A minibinder against the shell protein EutL

A phenylalanine flanked by acidic side chains on a helix marked the binding site on EutL, a bacterial microcompartment shell protein from Escherichia coli. Beside it lay strands bearing a mixture of nonpolar and charged residues.

The target sequence, from the circularly permuted BMC domain: MPALDLIRPSVTAMRVIASVNADFARELKLPPHIRSLGLISADSDDVTYIAADEATKQAMVEVVYGRSLYAGAAHGPSPTAGEVLIMLGGPNPAEVRAGLDAMIAHIENGAAF

The starting minibinder, 77 residues long: PIRMVDPNGNLLTLRPEEEEGGTISFTIEDEKGNEVIFRFNKKTVTFEEAKASVEKYYPDPETAKPFLIIIAAYLFP

Predicted structure:
Amino acid sequence: MPALDLIRPSVTAMRVIASVNADFARELKLPPHIRSLGLISADSDDVTYIAADEATKQAMVEVVYGRSLYAGAAHGPSPTAGEVLIMLGGPNPAEVRAGLDAMIAHIENGAAF
Amino acid sequence: PIRMVDPNGNLLTLRPEEEEGGTISFTIEDEKGNEVIFRFNKKTVTFEEAKASVEKYYPDPETAKPFLIIIAAYLFP
């Protein structure tokens, strides 16, 4: 997949991990059925968390890590500025990619689910 | 680049750069332009080595964990 060749204003990074490293999986305390991961960061934390929730309804994924990386308006370009890191987990790369695609669509369109 | 605010309120920017020869670097820059650079050989580094490197510089787990997660996503795709 061409990474980031069509970046929407809210998505700042995206990566698919096809087969998670065992030590990394242990660090995240992943259940054994989570074999693939999808990393996404975006600059609108409320929209991104909603998108992640909707993605779990559209693909066989779950949120295995979520963290607001930037919570203050002091450094942001607008009152809604914020960065959030989401890690989706799923059984295979196809489900993870479907979940990430659903998130990107929601973030870009605000209601793509 | 990915931005994060540390527990002291400092804005940090993390920038991954792939280099020739299987090396990847991660530059963490503050607002004053001070840089911390982690460099790893993707072919030889282990997760525990990457974790140890990040935690040595960022011993607070709340700061270290998001950086480690991002770094591991680039090191172990």
């Amino acid at each position: 997949m061409p990474a980031l060749d069509l970046i929407r204003p809210s998505v700042t990074a995206m990566r698919v991990i096809a087969s998670v490293n065992a030590d990394f999986a242990r660090e995240l305390k992943l259940p054994p059925h989570i074999r693939s991961l999808g990393l996404i960061s975006a600059d609108s934390d409320d929209v991104t968390y909603i998108a992640a929730d909707e993605a779990t309804k559209q693909a066989m994924v779950e949120v295995v890590y979520g963290r607001s990386l930037y919570a203050g308006a002091a450094h942001g370009p607008s009152p809604t500025a914020g960065e959030v890191l989401i890690m989706l987990g799923g059984p295979n790369p196809a489900e993870v990619r479907a979940g990430l695609d659903a998130m990107i669509a929601h973030i870009e369109n605000g209601a793509a689910f | 680049p990915i931005r994060m605010v540390d527990p002291n309120g400092n804005l940090l920017t993390l920038r991954p750069e792939e280099e020739e020869g299987g090396t990847i670097s991660f530059t963490i820059e503050d607002e004053k332009g001070n840089e911390v650079i982690f460099r790893f050989n993707k072919k030889t580094v282990t997760f525990e080595e990457a974790k140890a490197s990040v935690e040595k510089y960022y011993p607070d787990p709340e700061t270290a964990k998001p950086f480690l997660i991002i770094i591991a996503a680039y090191l172990f795709p």

Every structure and every effect on binding described here was computed by prediction, and none was measured.

In the starting complex, the binder's first strand met target Leu69, Tyr70 and Glu83. Its first helix rested against the target helix carrying Phe24, and its second helix reached from there across the target's strands. Each variant was made from the current lead, the best design up to that point.

1. Glutamate was put in place of binder Val5, a first-strand residue that shared a backbone hydrogen bond with target Leu69 and lay against Tyr70. With this substitution, predicted binding rose. Glu5 kept both contacts, while binder Arg3 gained contact with target Tyr70 and a hydrogen bond to the backbone of Gly82. The benefit may therefore have been indirect, arising from a better-seated arginine. This variant became the current lead.

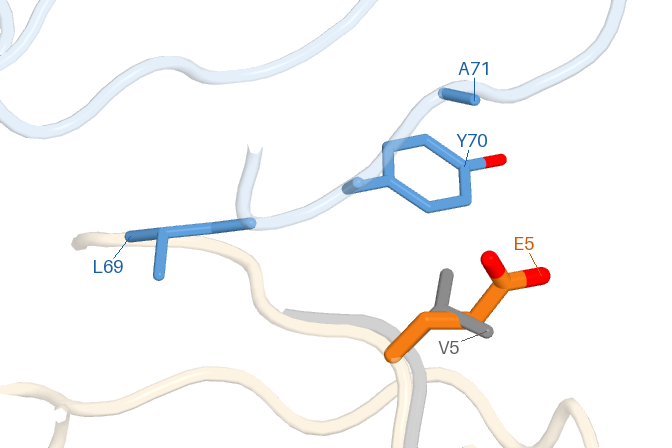
Glutamate (orange) in place of binder Val5 (gray), with target Leu69, Tyr70 and Ala71 in blue. Throughout, dashed lines are the polar contacts of just the one model drawn; the text goes by what most predictions agree on, which may be fewer bonds.

2. Aspartate took the place of Pro66, which sat in the binder's second helix against target Arg67 and Leu69. The variant was predicted to perform worse than the current lead and was set aside. Asp66 formed a salt bridge with target Arg67 and a hydrogen bond to Tyr65 but no longer touched Leu69, and binder Arg3 lost its salt bridge with target Glu83. The new polar contacts probably did not repay these losses and the cost of stripping water from a carboxylate.

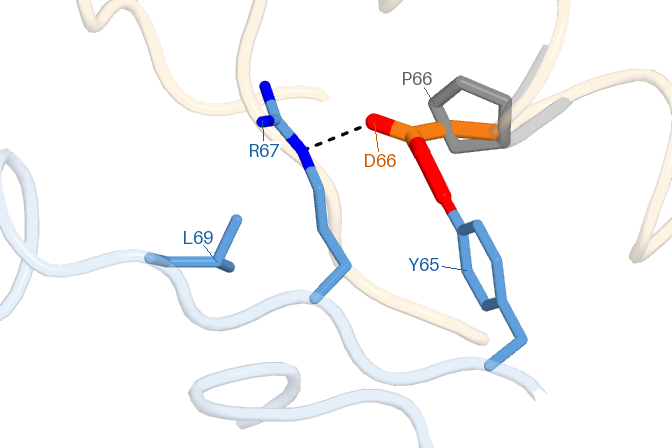
Aspartate in place of binder Pro66, with target Tyr65, Arg67 and Leu69.

3. Phenylalanine was tried in place of binder Met4, a first-strand residue touching target Leu69. Under this substitution, predicted affinity held steady, and methionine was retained. The ring met the same leucine, suggesting that either nonpolar side chain could supply this contact.

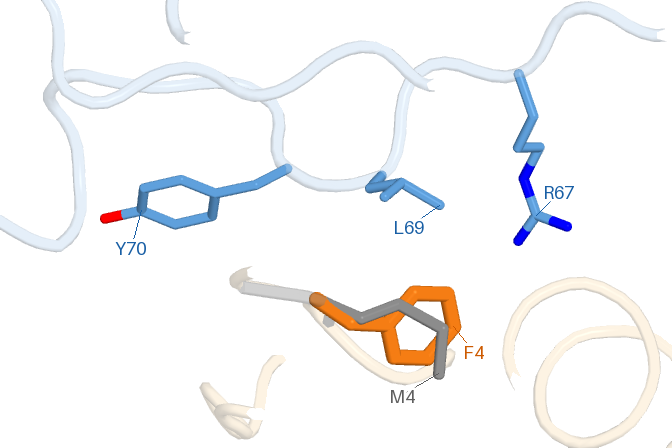
Phenylalanine in place of binder Met4, with target Arg67, Leu69 and Tyr70.

4. Methionine replaced Lys65, which leaned from the binder's second helix onto target Tyr65. With methionine in place, computed binding fell, and the current lead stood. Met65 touched target Glu27 as well as Tyr65. Elsewhere, binder Ile2, Arg3 and Ala73 lost their contacts with target Ala13, Gly82 and Ile17, respectively. These scattered losses may have contributed, but the local contacts did not explain the decline.

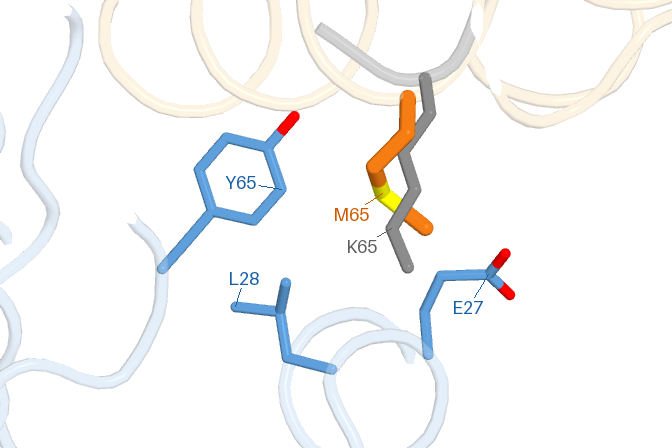
Methionine in place of binder Lys65, with target Glu27, Leu28 and Tyr65.

5. The binder's second strand received valine in place of Leu11, which touched target Tyr70, and aspartate in place of Glu18, which formed a salt bridge with target Arg15. In the prediction, this variant performed on par with the current lead, and neither substitution was kept. Val11 still reached the tyrosine, whereas the shorter Asp18 had no lasting partner on the target. The lost salt bridge seemed dispensable, although the two effects could not be separated.

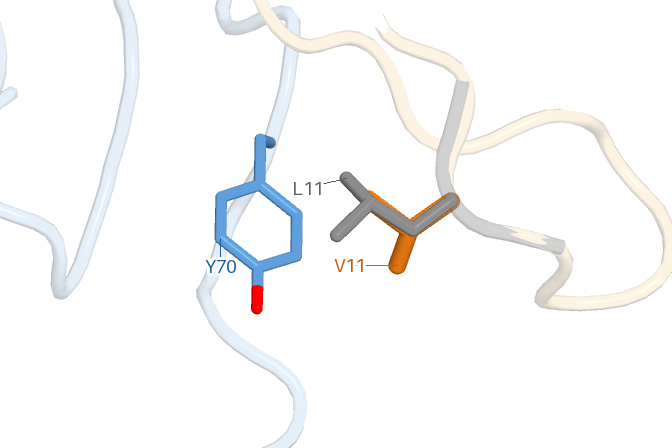
Valine in place of binder Leu11, with target Tyr70.

6. Histidine in place of binder Glu48 was combined with phenylalanine in place of binder Pro77. The glutamate, on the first helix, lay near the similarly charged target Asp23, and the terminal proline only grazed the target stretch from Arg15 to Ala18. Under these substitutions, modelled affinity went down, and both were dropped. His48 hydrogen-bonded to Asp23, while Phe77 engaged the target no more than proline had. Binder Arg3 and Glu5 both lost contact with target Tyr70, a possible cause that could not be assigned to either substitution.

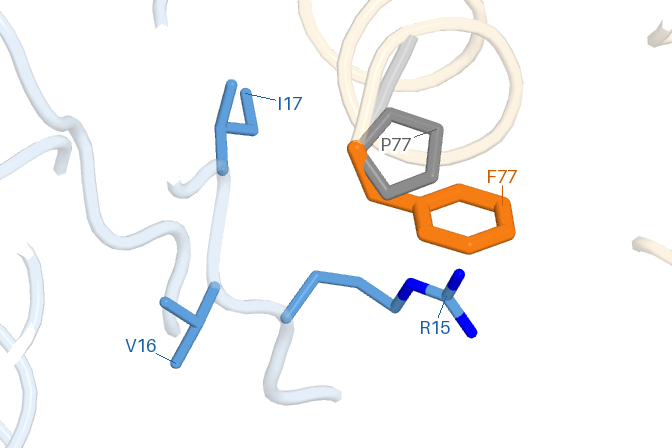
Phenylalanine in place of binder Pro77, with target Arg15, Val16 and Ile17.

7. Tryptophan was put in place of Tyr74, a residue of the binder's second helix that lay against target Arg15. With tryptophan present, predicted binding stayed level, and tyrosine was retained. Trp74 kept the arginine contact and extended to target Ala13, but binder Ala73 and Phe76 parted from target Ile17 and Asn21. The larger ring apparently traded some contacts for others.

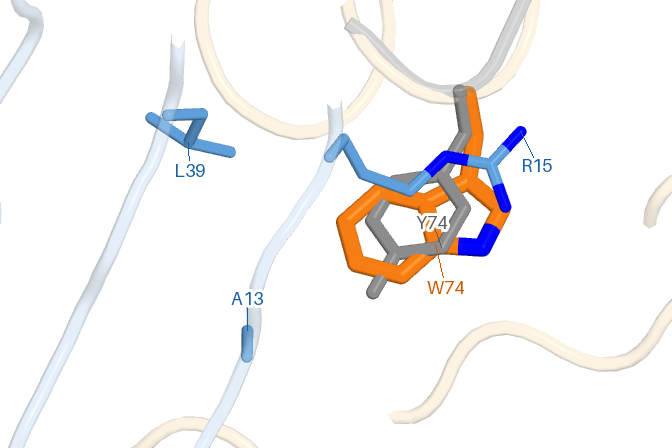
Tryptophan in place of binder Tyr74, with target Ala13, Arg15 and Leu39.

8. Histidine took the place of Phe47, which projected from the binder's first helix onto target Asp23, Phe24 and Glu27. Against the target, this variant was predicted to perform far worse than the current lead, and it was discarded. His47 still touched Asp23 and Phe24 but not Glu27, and binder Ile69 also lost contact with Phe24. The smaller, more polar ring was probably a poor cover for the target phenylalanine and the methylene groups beside it.

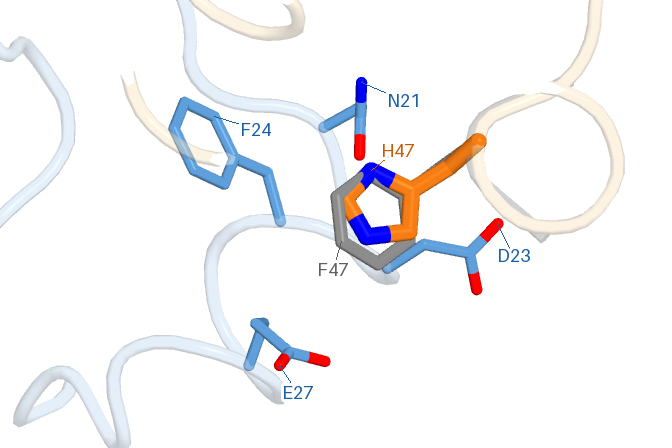
Histidine in place of binder Phe47, with target Asn21, Asp23, Phe24 and Glu27.

9. The binder's first strand received glutamate in place of Ile2 and aspartate in place of Arg3. The isoleucine had touched target Ala13 and Glu83, while the arginine had lain on Tyr70, hydrogen-bonded to the Gly82 backbone and formed a salt bridge with Glu83. Under the two substitutions, predicted affinity went down sharply, and neither was kept. Neither new residue held a stable contact, and the binder shifted on the target, losing the backbone hydrogen bond between its Glu5 and target Leu69. Loss of the old contacts and repulsion by Glu83 were likely causes, though each substitution's share was unknown.

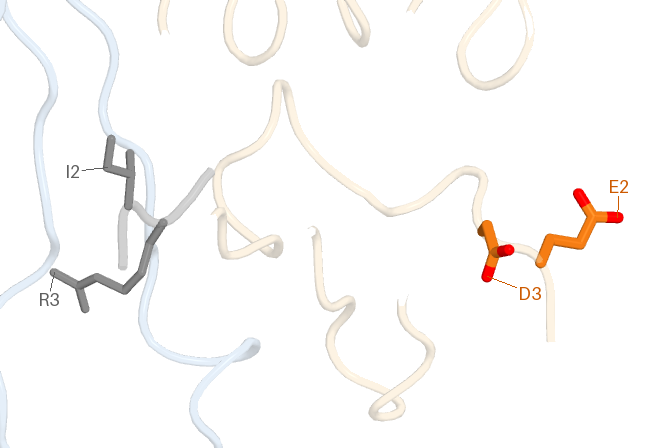
Glutamate in place of binder Ile2 and aspartate in place of Arg3, with the earlier binder overlaid on the new pose and no target residue near enough to draw.

10. Glutamate replaced binder Tyr74, whose ring rested on target Arg15. With glutamate in place, computed binding fell, and the current lead was unchanged. Glu74 stayed against the arginine and formed a salt bridge with it, while binder Glu5 and Arg3 lost contacts with target Tyr70 and Gly82. Since tryptophan had been tolerated here, a broad aromatic face seemed to suit this arginine better than an opposite charge did.

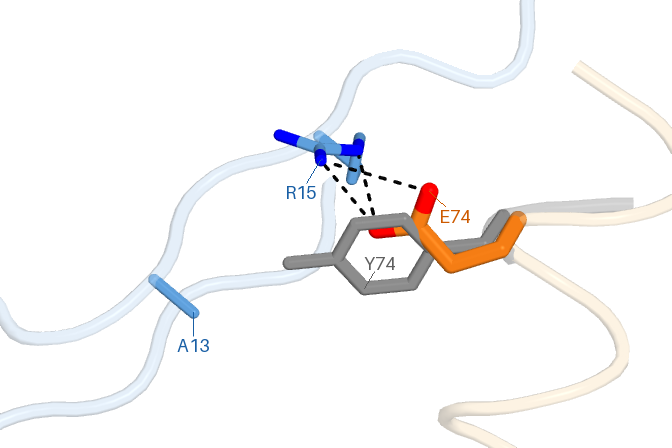
Glutamate in place of binder Tyr74, with target Ala13 and Arg15.

11. Alanine in place of binder Ser53 was combined with serine in place of binder Pro77. Ser53, in the first helix, had no persistent target contact, and the proline only brushed target Arg15 through Ala18. The variant was predicted to outperform the current lead and succeeded it, carrying both substitutions forward. Ser77 settled against Arg15, while Ala53 still made no steady contact, and binder Ile69, Ala73 and Phe76 lost some packing. A more flexible chain end may have helped, as may alanine's preference for helices, but neither substitution was tested alone.

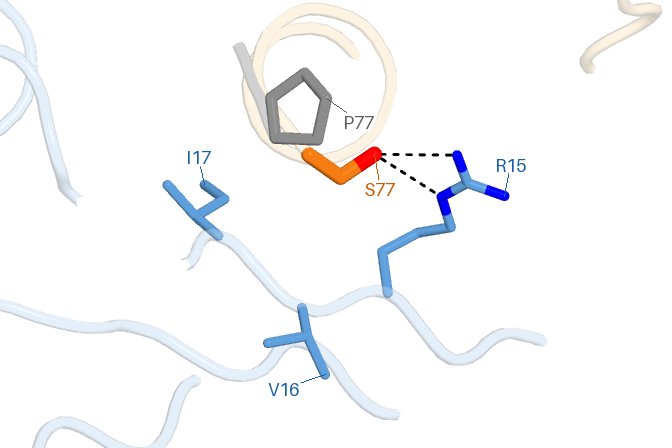
Serine in place of binder Pro77, with target Arg15, Val16 and Ile17.

12. Asparagine was tried in place of binder Ile2, which touched target Ala13 and Glu83. Under this substitution, expected affinity held steady, and isoleucine stayed. Asn2 left Ala13 but hydrogen-bonded to target Thr12, Ser41 and Glu83. Such bonds replace ones already made to water, which may explain why they brought no net gain.

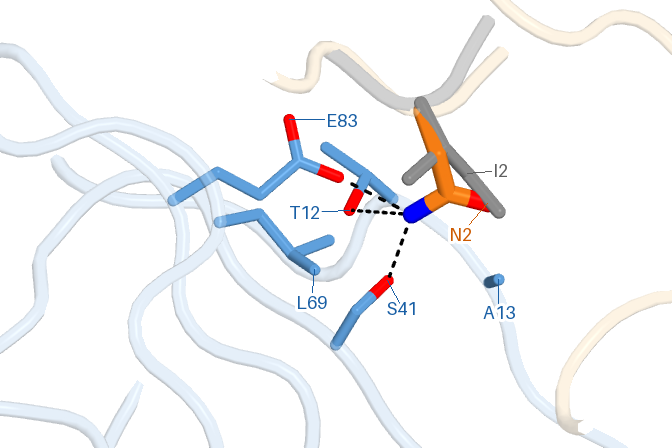
Asparagine in place of binder Ile2, with target Thr12, Ala13, Ser41 and Glu83.

13. Phenylalanine replaced binder Lys65, the neighbor of target Tyr65. With phenylalanine in place, predicted binding stayed level, and lysine was retained. Phe65 touched target Glu27 and Tyr65, and binder Ile69 regained contact with target Phe24. Methionine had reached the same partners on an earlier lead and fared worse, so neither those contacts nor loss of the positive charge explained both results.

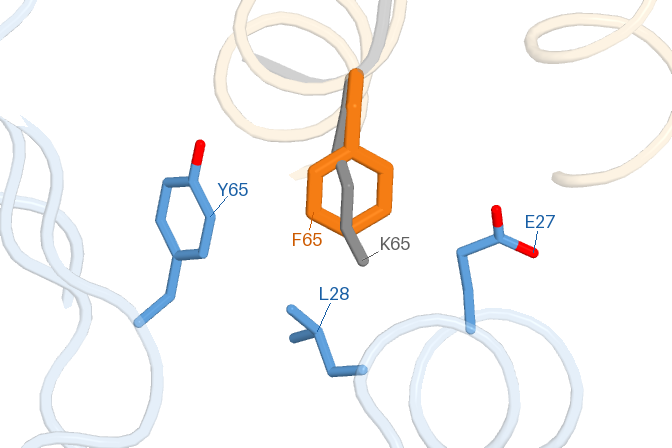
Phenylalanine in place of binder Lys65, with target Glu27, Leu28 and Tyr65.

14. Leucine was put in place of binder Glu48, whose carboxylate lay close to that of target Asp23. Against the target, the variant was predicted to perform better than the current lead, and it was adopted. Leu48 rested against Asp23, with no contact changes elsewhere. The likely reason was that packing replaced a repulsion. Histidine had also removed this charge, but its effect could not be separated from that of the accompanying Phe77.

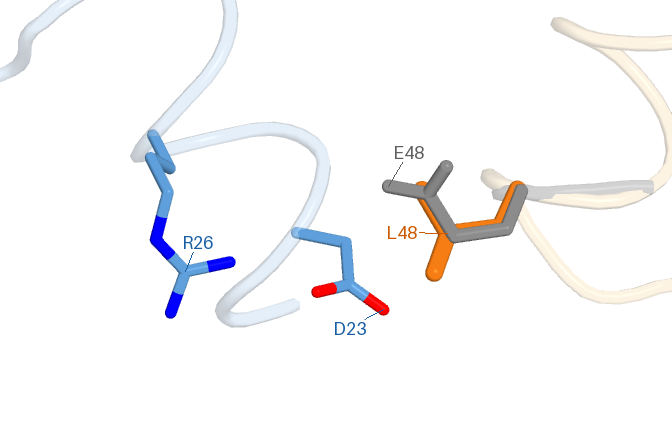
Leucine in place of binder Glu48, with target Asp23 and Arg26.

This last variant was the best overall, with glutamate in place of Val5, leucine in place of Glu48, alanine in place of Ser53 and serine in place of Pro77. It was predicted to bind far better than the starting design. Its interface was modelled with confidence and included a hydrogen bond between binder Ser77 and target Arg15.

The final sequence: PIRMEDPNGNLLTLRPEEEEGGTISFTIEDEKGNEVIFRFNKKTVTFLEAKAAVEKYYPDPETAKPFLIIIAAYLFS

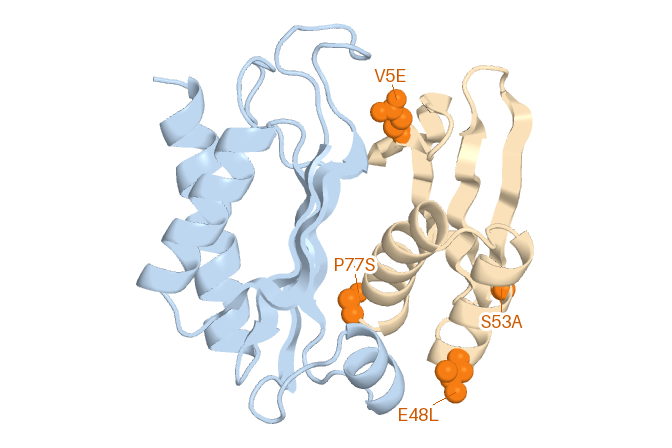
The whole final complex, with the target in pale blue, the binder in pale orange and the side chains that differ from the start as orange spheres.

The predictions favored a binder held by both its first strand and its helices. On the strand, they favored arginine at position 3, facing target Tyr70, Gly82 and Glu83, and glutamate at position 5, with its backbone paired to target Leu69. Position 2 accepted isoleucine or asparagine, and position 4 methionine or phenylalanine. On the helices, they favored phenylalanine at 47 over target Phe24, leucine at 48 beside target Asp23, proline at 66 against target Arg67 and Leu69, and an aromatic ring at 74 on target Arg15. Alanine at 53 and serine at 77 were favored as a pair.

The changes most to be avoided, by prediction, were histidine at binder position 47 and acidic residues at 2 and 3 together, followed by methionine at 65 and carboxylates at 66 or 74. At those last two positions, the existing packing was favored over a new salt bridge to a target arginine.